The target was aminoalkylphosphonate N-acetyltransferase.

Target sequence: MNSKVEIRKIQKQDLDFVYKAICELENEVLDFEIFEAIFNENISNPKNLYLIAENEIEALGFISFHTQNLLHHCGLVGEIQEFFIHEKYRGQGVGRLLINEIKDFAEENNLKSIEVTTNKKRVENVAKYESLGFTLSHNKFTIYK

Starting minibinder: SLSPEEIERLKAFRELLQSAVKYVREGYREGLLTAEEALGKFAFLSYLDANSDGDAEAVAAVEEVFAFIDARR

Every structure and outcome described here was predicted by a model, and none has been tested at the bench.

The first variant, p.Phe42Gln, was predicted to bind worse than the starting design. Phe42, in the binder's second helix, had rested against the target's Tyr19, Lys20, Cys23 and Glu24. With glutamine there, the model could not place the binder reliably. A flexible, polar amide was probably a poor replacement for a broad ring covering this patch, and the starting design remained the current lead.

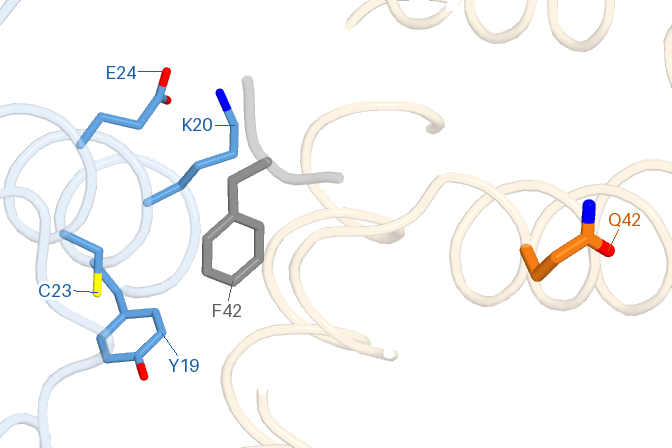
Substitution p.Phe42Gln overlaid on the earlier pose by target Tyr19, Lys20, Cys23 and Glu24, with the old side chain gray, the new one orange and target residues blue. Dashes in these pictures mark polar contacts in a single prediction; a bond that most other predictions lack is treated as absent in the text.

Combining p.Lys11Arg with p.Ala50Asp left predicted affinity about the same. In the binder's first helix, Lys11 had leaned on the target's Glu56, whereas arginine hydrogen-bonded to that residue's backbone. In the second helix, Ala50 had touched the target's Lys88, while aspartate brought a negative charge near the target's Glu87. The binder's Asp49 also gained a salt bridge and a backbone hydrogen bond with Lys88. Gains and repulsion may have cancelled, and the pair was not kept.

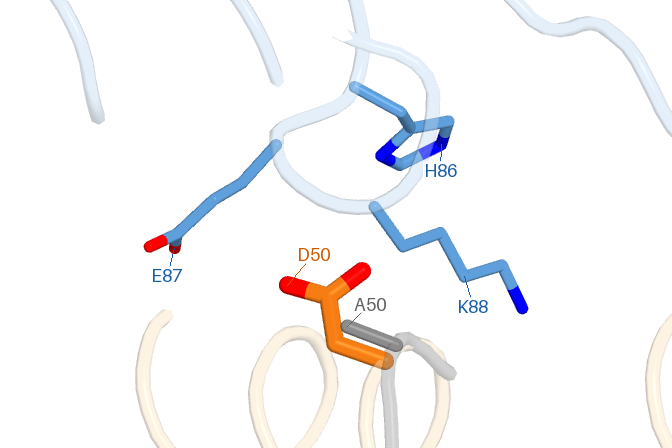
Substitution p.Ala50Asp beside target His86, Glu87 and Lys88.

The pair p.Lys41Phe and p.Ala43Arg, both in the second helix, was expected to help. Position 41 made no lasting contact with the target as either residue. Ala43 had only grazed the target's Glu24, but arginine lay against it and hydrogen-bonded to its backbone and to the target's Asn27. A long hydrogen-bond donor plausibly suited this acidic, polar edge, although neither substitution was tested alone. Both entered the current lead.

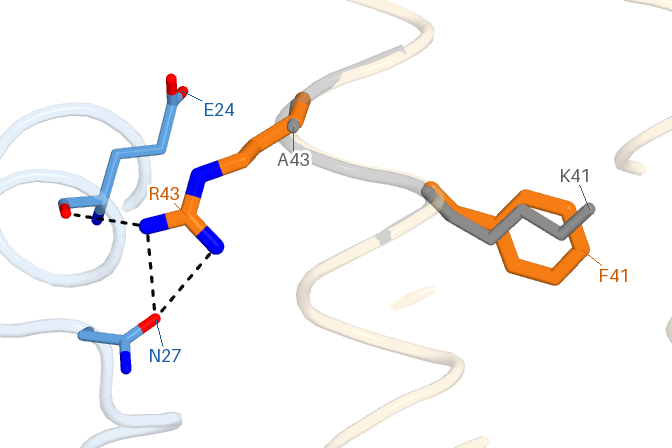
Substitutions p.Ala43Arg and p.Lys41Phe, with target Glu24 and Asn27.

With p.Ser1Met, predicted binding was essentially unchanged. The binder's terminal serine had just brushed the target's Met1, and methionine found no stable partner. This end residue seemed to contribute little, so serine stayed.

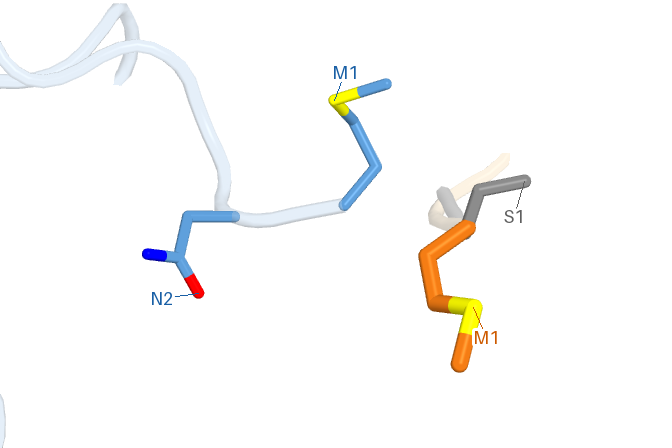
Substitution p.Ser1Met near target Met1 and Asn2.

Predicted affinity increased with p.Asp49Thr. Asp49, in the second helix, had hydrogen-bonded to the target's His86 but sat close to the like charge of its Glu58. Neutral threonine nestled against His86 and made a backbone hydrogen bond to the target's Lys88. Relief of repulsion was a likely benefit, even though the binder's Lys22 lost its salt bridge to the target's Asp16. Thr49 was carried forward.

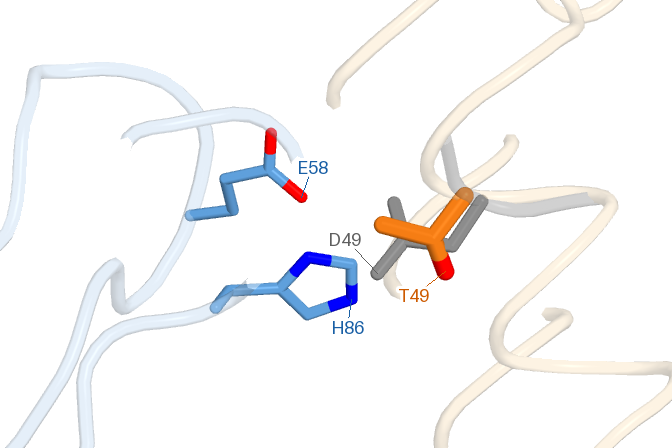
Substitution p.Asp49Thr with target Glu58 and His86.

The variant p.Leu2Phe was far less likely to bind, by the model, and was dropped. Leu2, in the loop before the first helix, had made only glancing contact with the target's Ile57, yet phenylalanine left the complex without a dependable pose. So light a contact did not explain so large an effect.

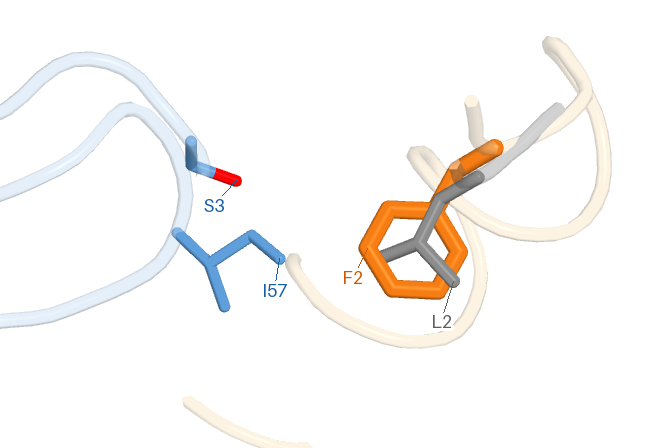
Substitution p.Leu2Phe overlaid on the earlier pose, near target Ser3 and Ile57.

Next, p.Leu10Pro was predicted to bind worse. Proline lay against the target's Ile57 as leucine had, and the binder's Lys11 now touched Ile57 too. The cost may instead have fallen on the first helix, since proline lacks the amide hydrogen needed for helical hydrogen bonding. Leu10 was retained.

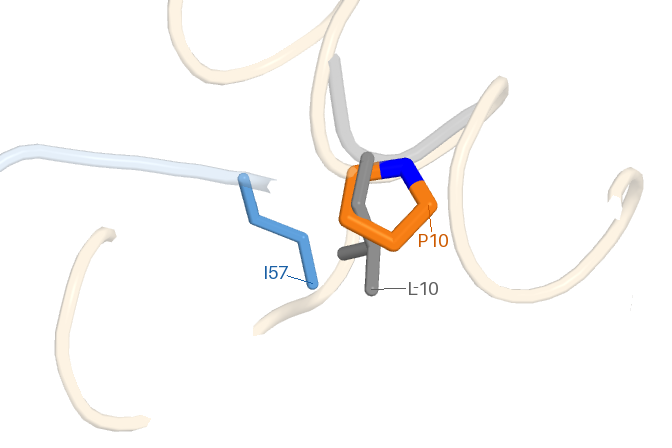
Substitution p.Leu10Pro beside target Ile57.

Predicted affinity decreased with p.Ala35Ile, in the second helix. Both alanine and isoleucine only skimmed the target's Val29, so the added bulk bought no real packing. The salt bridge from binder Lys22 to target Asp16 returned, and the contacts offered no clear cause for the decline. The current lead kept alanine.

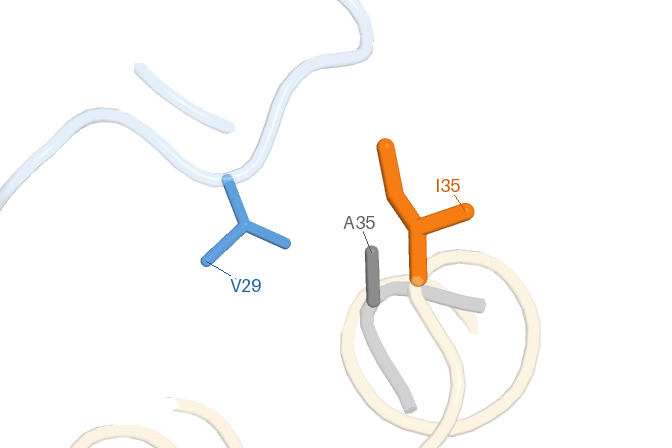
Substitution p.Ala35Ile beside target Val29.

At the same position, p.Ala35Tyr was expected to hurt greatly. Where alanine had sat lightly by the target's Val29, tyrosine gave no trustworthy arrangement of the complex, and it was discarded. Together with the isoleucine result, this suggested little room for a large side chain.

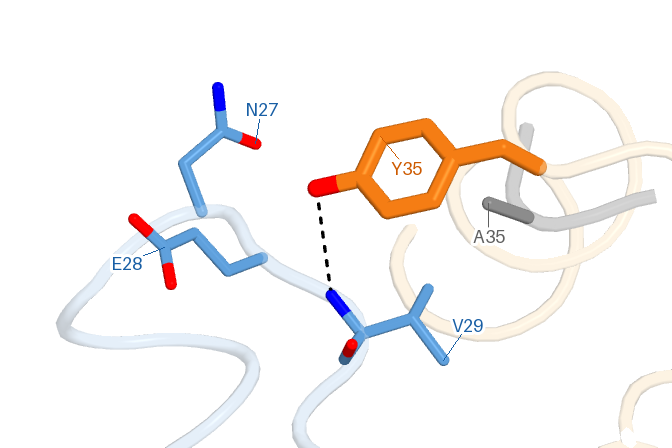
Substitution p.Ala35Tyr with target Asn27, Glu28 and Val29.

The variant p.Ser46Leu was predicted to bind much worse. Ser46, in the second helix, had hydrogen-bonded to the target's Lys20 and Glu24; with leucine, the model settled on no convincing pose. Leucine could make neither bond and presumably crowded these charged groups with hydrocarbon. Serine stayed.

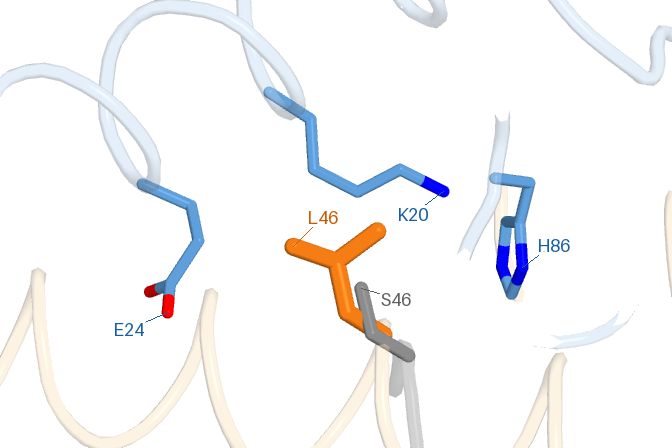
Substitution p.Ser46Leu with target Lys20, Glu24 and His86.

By the model, p.Glu15Arg was more likely to bind. Neither residue at this first-helix position held a contact with the target, and the binder's Leu39 actually lost touch with the target's Val29. Reversing the charge might have suited the largely acidic target surface at a distance, but no direct contact accounted for the gain. Arg15 joined the current lead.

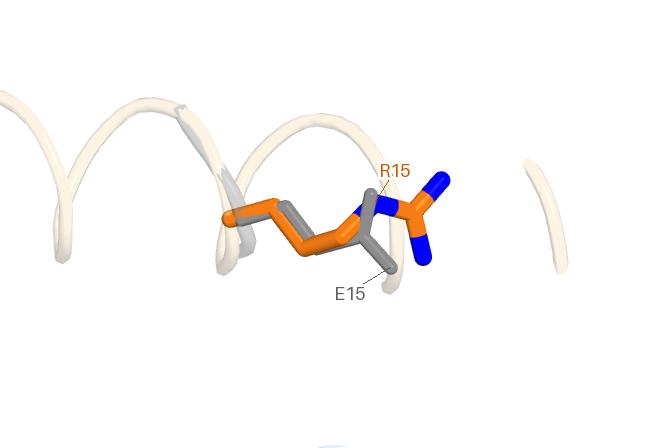
Substitution p.Glu15Arg, with no target residue close enough to draw.

Pairing p.Leu2Phe with p.Leu10Tyr sharply decreased predicted affinity. The binder's Leu10 had lain against the target's Ile57, with Leu2 at its fringe, and the doubly aromatic variant could not be positioned with confidence. Because p.Leu2Phe had already done similar damage alone, little could be concluded about Tyr10. Neither was kept.

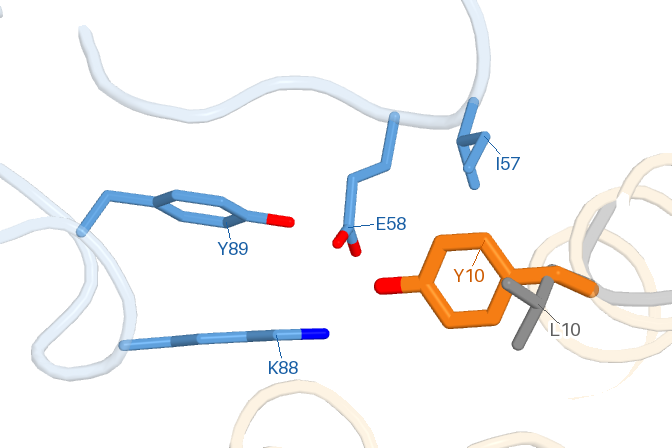
Substitution p.Leu10Tyr overlaid on the earlier pose, with target Ile57, Glu58, Lys88 and Tyr89.

The substitution p.Val24Ile, in the first helix, was expected to help. Neither side chain consistently reached the target, but contacts appeared along the second helix: binder Leu39 with target Val29, binder Phe42 with target Glu24, and binder Leu45 with target Lys20. The extra carbon may have adjusted how the binder's helices sat together, seating the second more closely. This variant became the current lead.

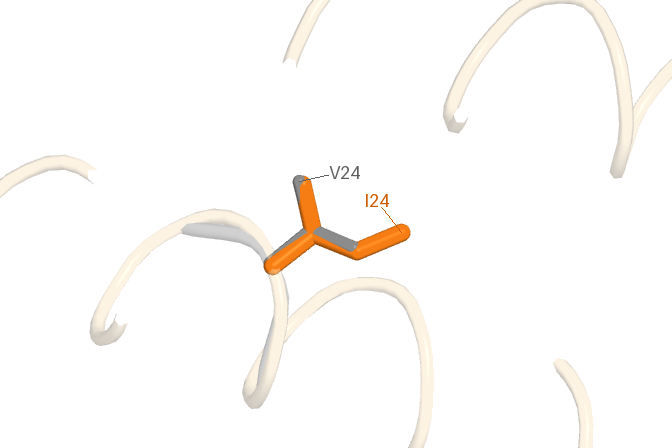
Substitution p.Val24Ile, with no target residue near enough to be shown.

A variant carrying p.Ile7Val, p.Phe42Leu and p.Arg43Lys was predicted to bind far worse. Val7 kept isoleucine's contact with the target's Glu56. Leu42 still met the target's Lys20 and Cys23 but no longer its Tyr19 or Glu24, and Lys43 kept the hydrogen bond to the target's Asn27 while letting go of Glu24. The binder's Leu39 lost the target's Cys23 and Val29, and its Leu45 lost Lys20, although its Lys22 regained the salt bridge to Asp16. Smaller side chains seemed to loosen the second helix's hold, but no single substitution could be blamed. All were set aside.

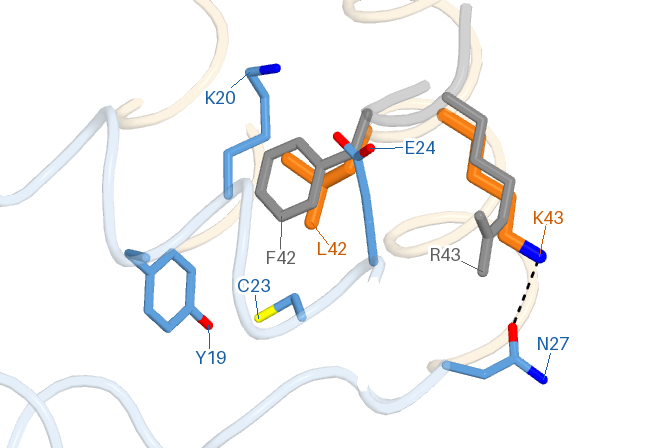
Substitutions p.Phe42Leu and p.Arg43Lys with target Tyr19, Lys20, Cys23, Glu24 and Asn27.

Together, p.Lys11Arg, p.Leu17Gln and p.Ala35Ser increased predicted affinity. Arg11 again replaced simple packing on the target's Glu56 with a hydrogen bond to its backbone. Position 17, in the first helix, stayed out of steady contact, and Ser35 remained small and only brushed the target's Val29. The new bond was a plausible contributor, but Arg11 had earlier been part of a neutral pair and was never tried alone. All three were carried forward.

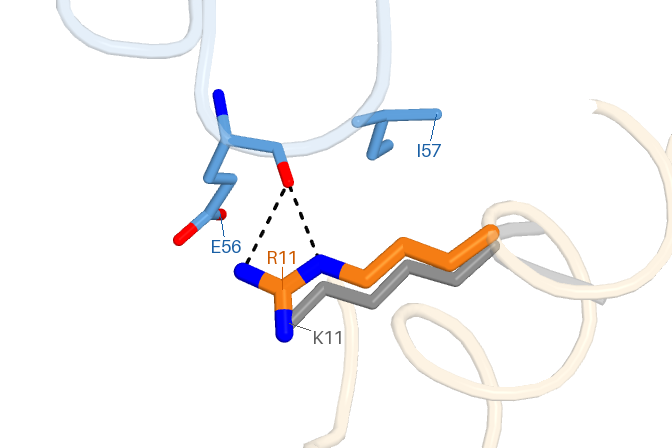
Substitution p.Lys11Arg beside target Glu56 and Ile57.

The variant p.Leu39His was much less likely to bind, by the model. Leu39, in the second helix, had spanned the target's Cys23, Asn27, Glu28 and Val29. Histidine touched only Asn27, to which it hydrogen-bonded, and the binder's Phe42 and Arg43 both stopped packing against the target's Glu24. A polar bond apparently could not replace a broad nonpolar fit, and leucine was retained.

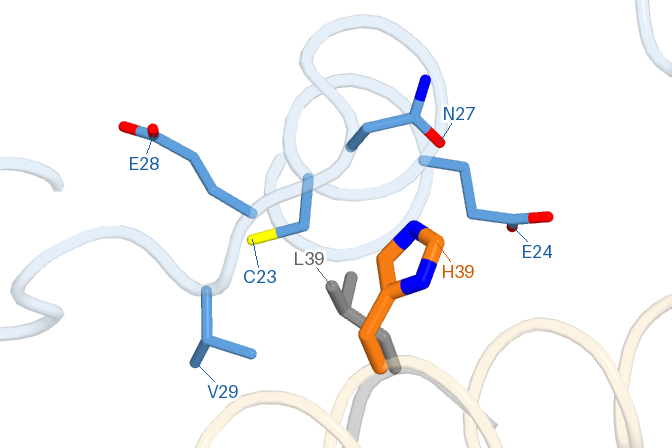
Substitution p.Leu39His with target Cys23, Glu24, Asn27, Glu28 and Val29.

The best design overall carried p.Lys11Arg, p.Glu15Arg, p.Leu17Gln, p.Val24Ile, p.Ala35Ser, p.Lys41Phe, p.Ala43Arg and p.Asp49Thr. It was predicted to bind far better than the starting design, with a confidently modelled interface.

Final minibinder: SLSPEEIERLRAFRRLQQSAVKYIREGYREGLLTSEEALGFFRFLSYLTANSDGDAEAVAAVEEVFAFIDARR

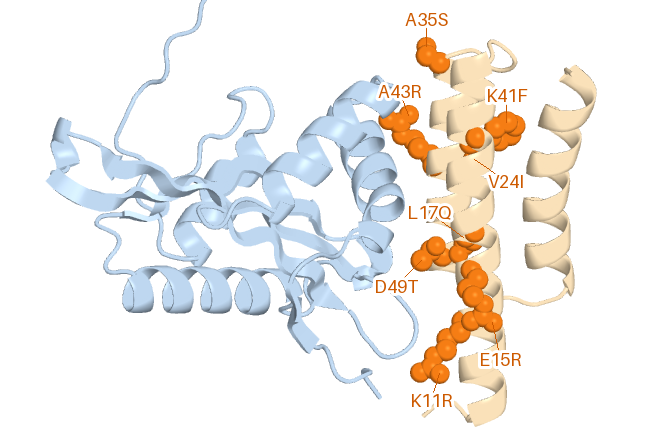
The whole final complex, with the target pale blue, the binder pale orange and side chains that differ from the start as orange spheres.

The predictions favored a nonpolar center on the binder's second helix: leucine at 39 and phenylalanine at 42, covering the target from Tyr19 to Val29. Around it they favored a small hydrogen-bonding serine at 46 for the target's Lys20 and Glu24, a long arginine at 43 for its Glu24 and Asn27, and neutral threonine at 49 by its His86 and Lys88.

On the first helix, the preferred design set Ile7, Leu10 and Arg11 against the target's Glu56 and Ile57. Binder Arg14 and Arg25 formed salt bridges with target Glu58 and Asp16, though neither arginine was varied. Away from direct contact, the model also preferred the binder's Arg15 and Ile24.

The predictions argued against polar replacements at binder positions 39 and 42, bulk at 35 and 46, phenylalanine at 2, proline at 10, and a negative charge at 49, beside the target's Glu58.